# Tuning a minibinder against the protease inhibitor Inh

The target is Inh, a bacterial protease inhibitor. Its binding site is a face of beta strands bordered by loops, where small side chains lie among exposed aromatic rings. The binder is a helical miniprotein of 88 residues. Every structure and binding effect described here is computed, with none measured in the lab.

Target sequence: MALRRILLSTTLLLALAGTATAQISPVEGNWACIADIDGSKSGILTVFAGSYGYASANYQSAASGTGNAQLASDGLTFIDGNLREKAGVEVGLLSFDAEARDVLVLRTVEKPILTCRPRRP

Starting binder: SKMKLIKEFLKYMRKNFSEFNDSVEKKMDKLFKLFFGNDDYEDFSEDFRKLMFKDAFKMALKILKDNIKSEKDFKEAKKALEKLFKKL

Modelled complex:
Amino acid sequence: MALRRILLSTTLLLALAGTATAQISPVEGNWACIADIDGSKSGILTVFAGSYGYASANYQSAASGTGNAQLASDGLTFIDGNLREKAGVEVGLLSFDAEARDVLVLRTVEKPILTCRPRRP
Amino acid sequence: SKMKLIKEFLKYMRKNFSEFNDSVEKKMDKLFKLFFGNDDYEDFSEDFRKLMFKDAFKMALKILKDNIKSEKDFKEAKKALEKLFKKL
Repeated sequence: MALRRILLSTTLLLALAGTATAQISPVEGNWACIADIDGSKSGILTVFAGSYGYASANYQSAASGTGNAQLASDGLTFIDGNLREKAGVEVGLLSFDAEARDVLVLRTVEKPILTCRPRRP
Repeated sequence: SKMKLIKEFLKYMRKNFSEFNDSVEKKMDKLFKLFFGNDDYEDFSEDFRKLMFKDAFKMALKILKDNIKSEKDFKEAKKALEKLFKKL
């Protein structure tokens, strides 16, 4: 009797784990980005469902546009689009700042260039 | 409001396009909330808002393209999306 009830509990846990795998990646969202070189407002990055959009605060910037991204729990890889092809951004890495707030650090192959923080919806 | 227009659009899409199912609707709704769920535009110039609208449109269009395989239905769905964005 008790062993069969344990098996039912295990089945329920598997069902909950299945629903948990449908959760949105922590990199999905709307991010306000600053330039690491001088702290100036650089733009807004929107990440959703394997896509991204980047709107530069300089509206004439060639870096604005949409593209594909591969999302992971610890960051994302920019596959194409102007942020990669014009600004050289290849990855974004989730981290925390000195005040334990979420940041997404965008990097070229050589160095980080943008630090992004969640923008409220 | 923008969110009221979006809800009417999603209802229209569910009624008129069989490939626009419950899963696609949820994706589109979440995307629109990221872009339009906050009515505060104080941080945005008009030119910057145009870039944000362009990003929202292209990302929404990709959801349609990935999920509506009928060419006829995709063209009609794209027209509906264009009409929505003229009102936003």

At the start, binder helix 2 gathers K27, K30, L31 and L34 around target F48, while L34 and F35 meet target T46. The binder's following loop passes target R119 and P121. Helix 3 lies across the strands, with binder F48, L51 and M52 over target A55, and binder D55 and K58 beside target T66. Note that each chain has its own F48.

Each candidate is made from the running best, initially the starting binder, and compared with it. Mutations carry forward only when their candidate becomes the running best.

## 1. What does D40→W/I63→L do?

Result: Predicted affinity falls sharply. Both original residues sit at the fringe, with loop residue D40 grazing target R119 and R120, and I63 in helix 3 just reaching target F48. The candidate has no reliable bound structure, and such light contacts do not explain so large a loss.

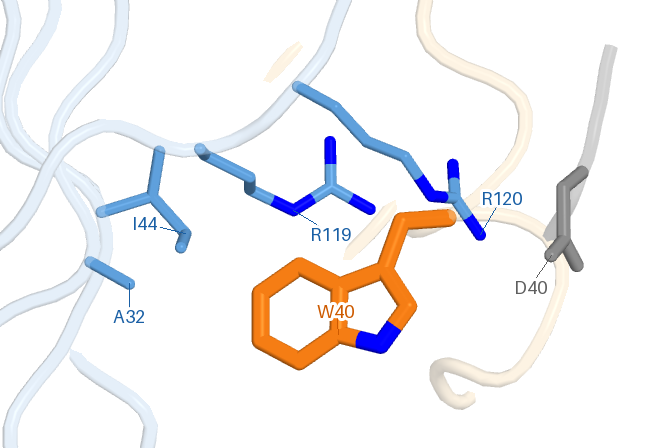
D40→W is overlaid on the earlier pose near target R119 and R120, with the old side chain gray, the new one orange and target residues blue. Dashes in these pictures mark polar contacts in a single prediction; the text goes by what most predictions agree on, which may be fewer bonds.

## 2. How does L34→I/D47→N fare?

Result: Computed binding goes down steeply. Binder L34 in helix 2 spans target G29, T46 and F48, while D47 in helix 3 rests against target Y59. Isoleucine branches closer to the backbone than leucine, and asparagine removes a charge. Either could disturb the fit, but no dependable pose emerges to show how.

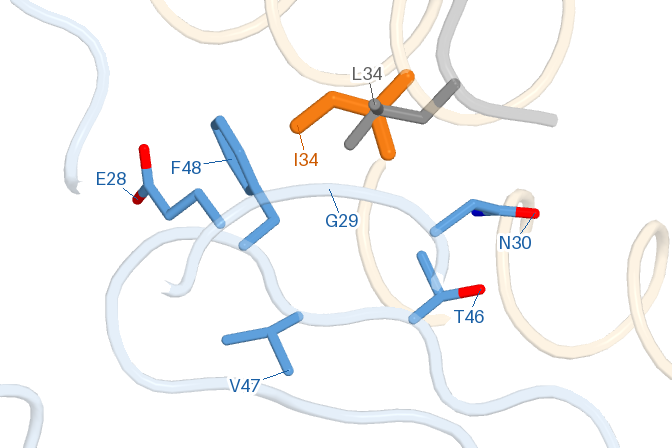
L34→I is shown with target G29, T46 and F48.

## 3. What happens with K30→M/M59→H?

Result: The pair is predicted to destabilize the complex greatly. In the running best, K30 of helix 2 lies against target F48, and M59 of helix 3 touches target S51 and Y52. A rigid, polar histidine may be a poor substitute for flexible methionine, though the lost lysine charge could also matter. The candidate cannot be placed with confidence.

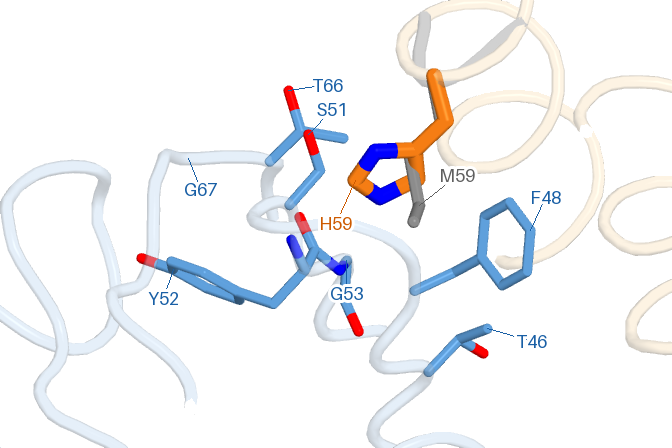
M59→H is superimposed on the earlier pose beside target S51 and Y52.

## 4. What is the effect of D55→T/M59→N?

Result: Predicted affinity decreases markedly. Binder D55 sits against target G53 and T66 and hydrogen bonds to the backbone of target Y54, one turn along helix 3 from M59. Threonine may not reach that backbone, and asparagine offers less nonpolar surface than methionine. Both explanations are tentative, since the new binding position is uncertain.

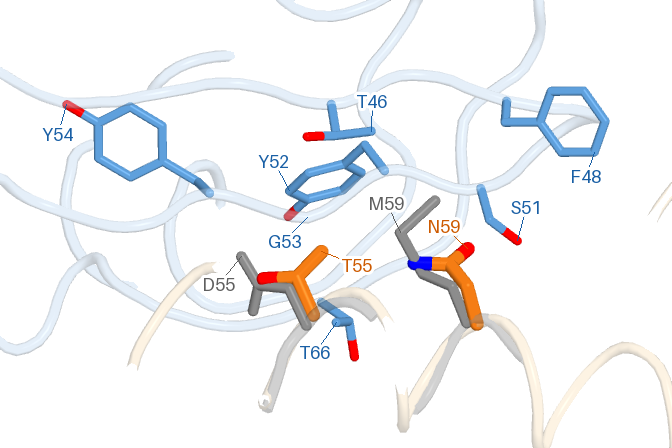
D55→T/M59→N is laid over the earlier pose near target Y52, G53, Y54 and T66.

## 5. How does N38→D/K58→E compare?

Result: Predicted affinity rises sharply, and this candidate becomes the running best. In the binder loop, N38 touches target P121, whereas D38 lies against target R120. In helix 3, E58 keeps the lysine's contact with target T66 and adds a hydrogen bond to it. Binder I63 also settles onto target F48.

An acidic residue plausibly suits the target's arginine-bearing loop, and glutamate is a good hydrogen-bond acceptor for threonine. Because the mutations arrive together, neither can take the credit alone.

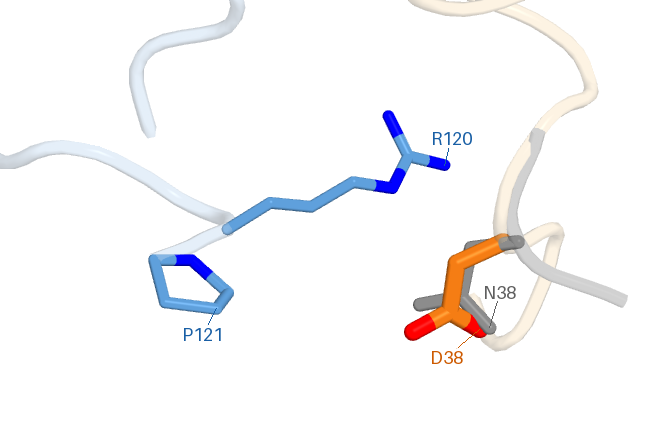
N38→D appears beside target R120 and P121.

## 6. What follows from K27→F/D40→Q?

Result: This candidate underperforms badly in silico. Binder K27 in helix 2 leans on target F48, and the backbone of binder D40 now hydrogen bonds to target R119. Phenylalanine might crowd the target ring, while glutamine removes a negative charge near the arginine. Without a trustworthy pose, the new contacts are unknown.

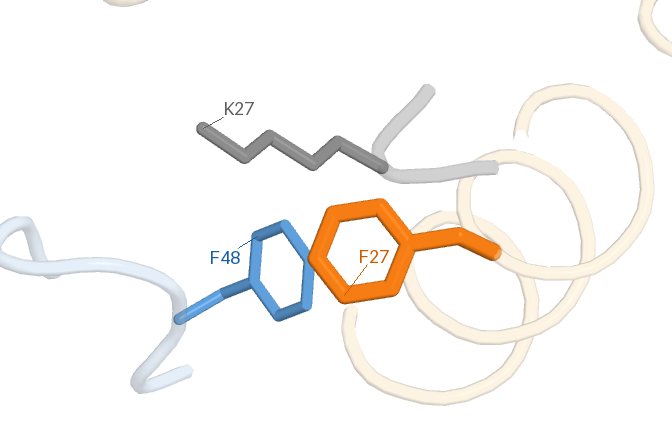
K27→F is overlaid on the earlier pose next to target F48.

## 7. What does F35→W/D38→W change?

Result: Computed binding goes far down. W35 in helix 2 still meets target T46, and W38 in the loop trades target R120 for N30, I44 and R119. Meanwhile, binder L51 loses contact with target A55. The large rings may prop helix 3 away from the strands, and giving up the loop's aspartate may add to the cost.

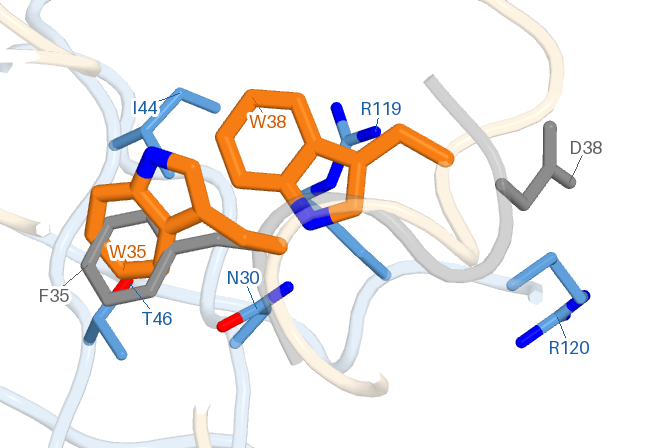
F35→W/D38→W is drawn with target N30, I44, T46, R119 and R120.

## 8. How does the complex respond to K27→V/K30→V?

Result: There is a large decrease in predicted affinity. Both valines in helix 2 still touch target F48, but the salt bridge between binder K30 and target E28 disappears, and binder I63 leaves target F48. Lysine offers a long nonpolar stem with a charged tip. Valine is short, uncharged and less comfortable in a helix, any of which may contribute.

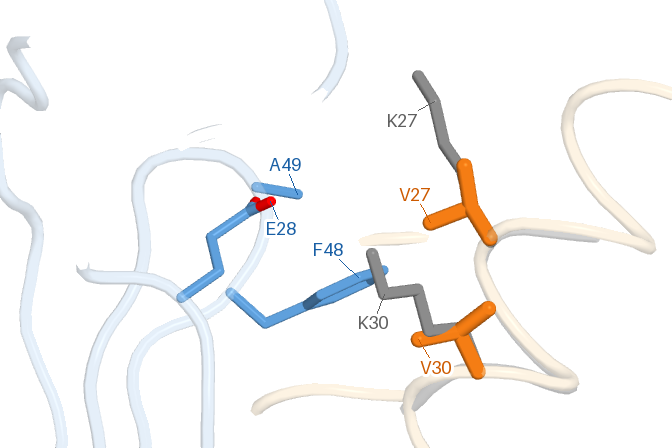
K27→V/K30→V is shown near target E28 and F48.

## 9. Where does D39→T/F48→Y lead?

Result: Predicted affinity is about unchanged, so the running best stays. Binder loop position 39 merely swaps a glancing contact with target R120 for one with R119. In helix 3, Y48 keeps the phenylalanine's contacts with target I44, A55, S56 and A57 and adds a hydrogen bond to the I44 backbone. The shared ring seems to be what matters, and the new bond may only repay the cost of taking a hydroxyl out of water.

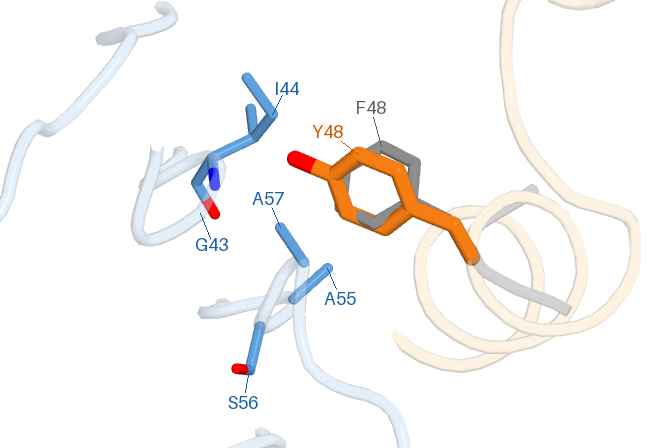
Binder F48→Y appears among target I44, A55, S56 and A57.

## 10. What does M52→R do?

Result: Computed binding goes up, and R52 joins D38 and E58 in the running best. Methionine at this helix 3 position touches target I44 and A55. Arginine gives up I44, keeps A55 and forms a hydrogen bond to target T46. Its long stem apparently preserves enough packing while its tip reaches a polar partner, outweighing any repulsion from nearby target R119.

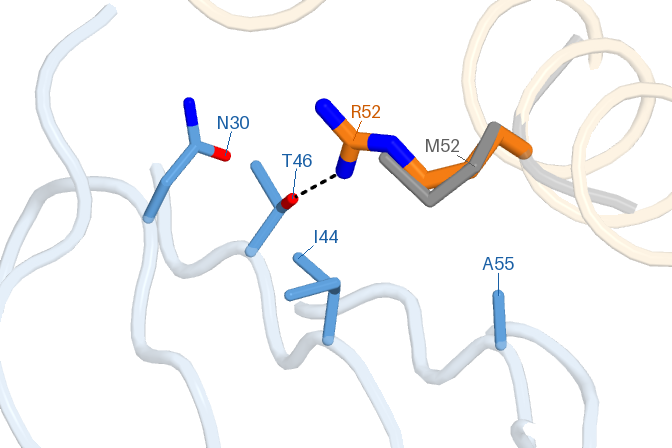
M52→R is shown with target I44, T46 and A55.

## 11. How does E58→P fare?

Result: Proline is predicted to destabilize the complex severely. Binder E58 hydrogen bonds to target T66, whereas P58 makes no lasting target contact. The binder shifts, and its R52 comes away from target A55. Proline lacks a backbone amide hydrogen, so it probably distorts helix 3 as well as removing the side-chain bond.

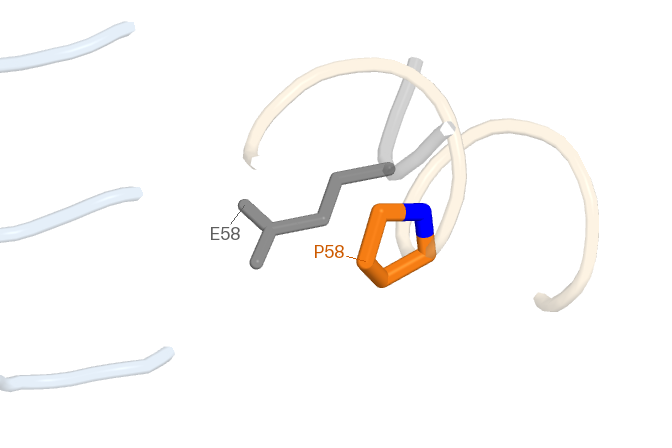
E58→P is shown with the old binder superimposed on the new pose.

## 12. What about E58→F?

Result: Predicted affinity falls a long way. Phenylalanine cannot reproduce the glutamate's hydrogen bond to target T66, and no convincing bound arrangement is found. Taken with the lysine and proline variants, this suggests that the position favors a hydrogen-bond acceptor over nonpolar bulk.

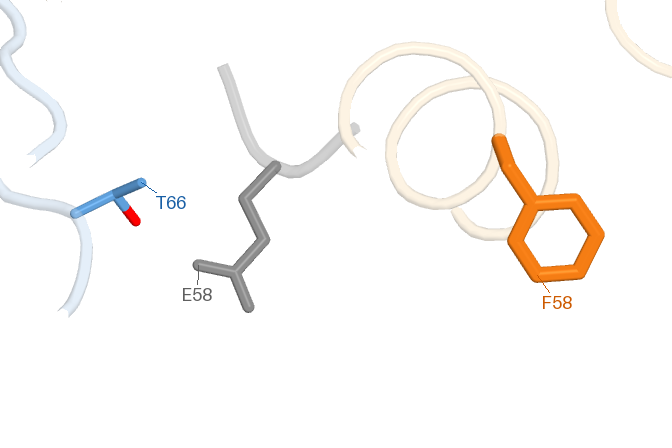
E58→F is laid over the earlier pose beside target T66.

## 13. What is the effect of F35→L/I63→M?

Result: In silico, the pair underperforms by a wide margin. Binder F35 in helix 2 rests on target T46 and I63 in helix 3 on target F48, but neither replacement holds a steady contact. The pose moves, with binder M59 reaching target T46 and binder K62 leaving target S51. All these swaps remain hydrophobic, so shape and reach are the likely issue.

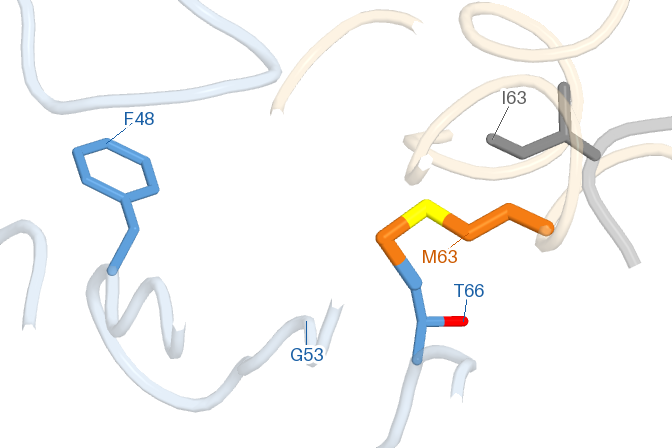
I63→M is drawn with target F48, G53 and T66.

## 14. What happens with K69→D?

Result: Computed binding holds roughly level, and the mutation is not kept. Neither lysine nor aspartate at this binder loop position stays in touch with the target, which probably explains why even a charge reversal has so little effect.

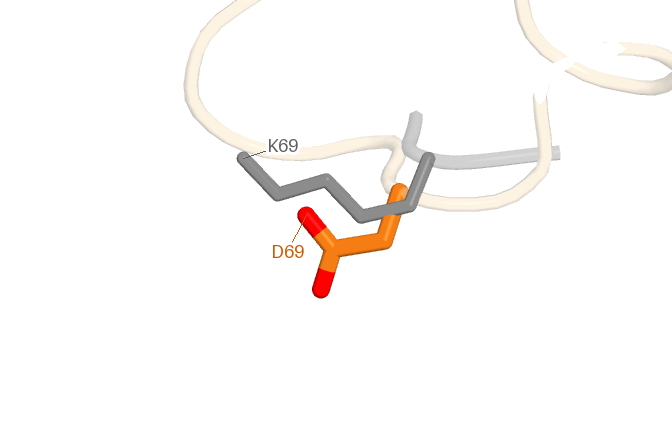
K69→D is shown with no target residue close enough to draw.

## 15. How does F35→T compare?

Result: Predicted affinity decreases steeply. Threonine loses the ring's contact with target T46, and neighboring binder L34 lets go of target T46 and F48. New interactions fail to compensate: binder D39 forms a salt bridge with target R120, M59 reaches target T46, and K62 hydrogen bonds to target N68. This single mutation suggests that F35 helps seat its whole stretch of helix 2.

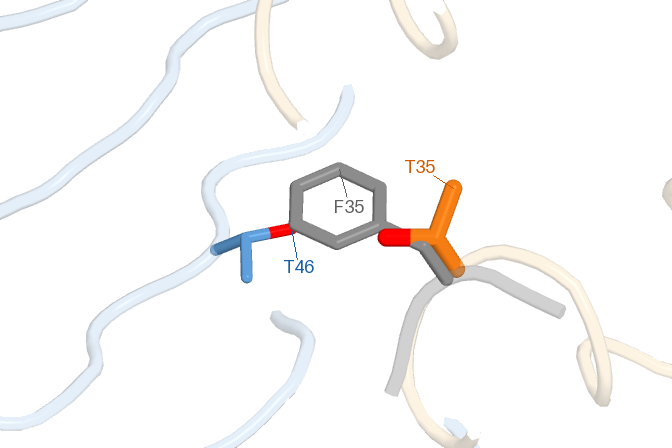
F35→T appears next to target T46.

## 16. What does D55→M/M59→Y change?

Result: Computed binding goes down heavily. Binder M55 spreads over target G53, Y54, A55, G65 and T66 but loses the aspartate's hydrogen bond to the Y54 backbone. Binder Y59 keeps the methionine's current partners, target Y52 and T66, adding S51 and a hydrogen bond to the Y52 backbone.

Elsewhere on helix 3, E58 no longer nestles against target T66, nor K62 against target S51. The bulkier pair may gain its contacts at the expense of more useful ones.

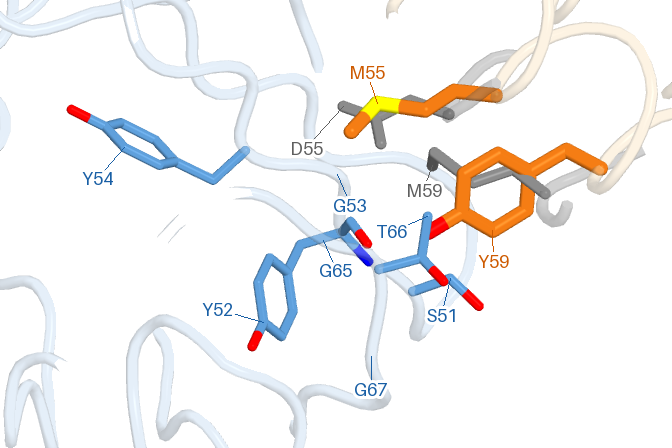
D55→M/M59→Y is shown among target S51, Y52, Y54 and T66.

## 17. What follows from F44→V/M59→H?

Result: A large fall in affinity is predicted. Binder F44 reaches from the loop to target I44 and R119, a span that valine probably cannot cover. Histidine again replaces the flexible M59, here beside target Y52 and T66. Neither candidate carrying H59 yields a reliable pose, but each has another mutation, so histidine remains only a suspect.

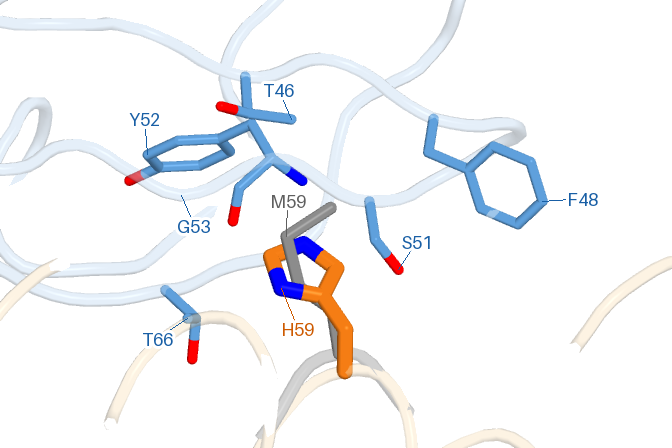
M59→H is overlaid on the earlier pose near target Y52 and T66.

## 18. How does R52→F/D55→N fare?

Result: These helix 3 mutations are predicted to destabilize the complex strongly. F52 loses the arginine's hydrogen bond to target T46 and only brushes target N30, T46 and A55. N55 keeps the bond to the target Y54 backbone but exchanges target G53 for G65.

The binder shifts, pulling its K27, K30 and L31 off target F48, while its F9 and M13 meet target L12 and its F17 meets target L8. Losing the cluster around target F48 plausibly accounts for much of the damage.

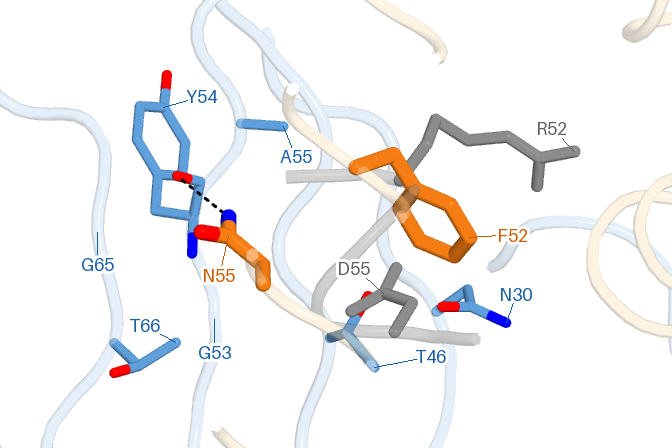
R52→F/D55→N is shown near target T46, Y54, A55 and T66, with the old binder laid onto the new pose.

## What this target wants from a binder

The best design overall is candidate 10, carrying N38→D/M52→R/K58→E. Its modelled interface is confident, and its predicted affinity is far above that of the start.

Final binder: SKMKLIKEFLKYMRKNFSEFNDSVEKKMDKLFKLFFGDDDYEDFSEDFRKLRFKDAFEMALKILKDNIKSEKDFKEAKKALEKLFKKL

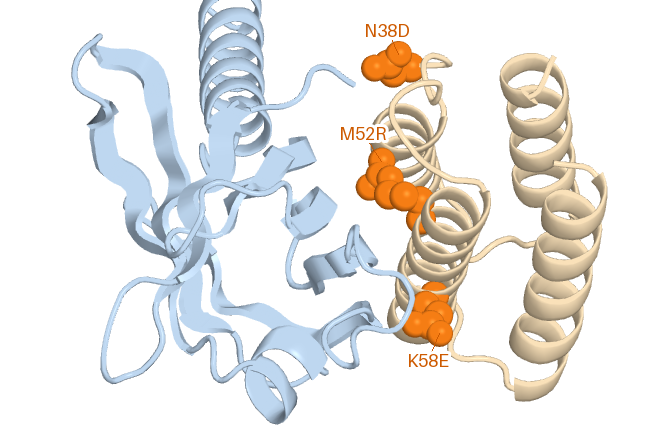
The final complex has the target in pale blue and the binder in pale orange, with side chains that differ from the start as orange spheres.

On helix 2, the predictions favor long or hydrophobic side chains around target F48, supplied by binder K27, K30, L31 and L34 with help from I63 on helix 3. They also favor phenylalanine at binder position 35, over target T46. Threonine there sharply lowers predicted affinity by itself, as do leucine and tryptophan in combination with other mutations.

On helix 3, they favor an aromatic ring at binder position 48 over target I44 and A55, with L51 alongside and a flexible methionine at 59. Between these runs a line of hydrogen bonds: binder R52 to target T46, D55 to the target Y54 backbone, and E58 to target T66.

In the binder loop, the favored design keeps F44 against target I44 and R119, and acidic residues near the target's arginines. The benefit of binder D38 is never separated from that of E58, and in the final model it touches target P121, so its contact with target R120 may be loose.

The predictions argue against proline or phenylalanine at binder position 58. More tentatively, since the evidence comes from paired mutations, they discourage shortening the helix 2 lysines or adding bulky rings at binder positions 27, 38, 52 and 59. A new contact appears worthwhile only when both helices stay seated on the strands.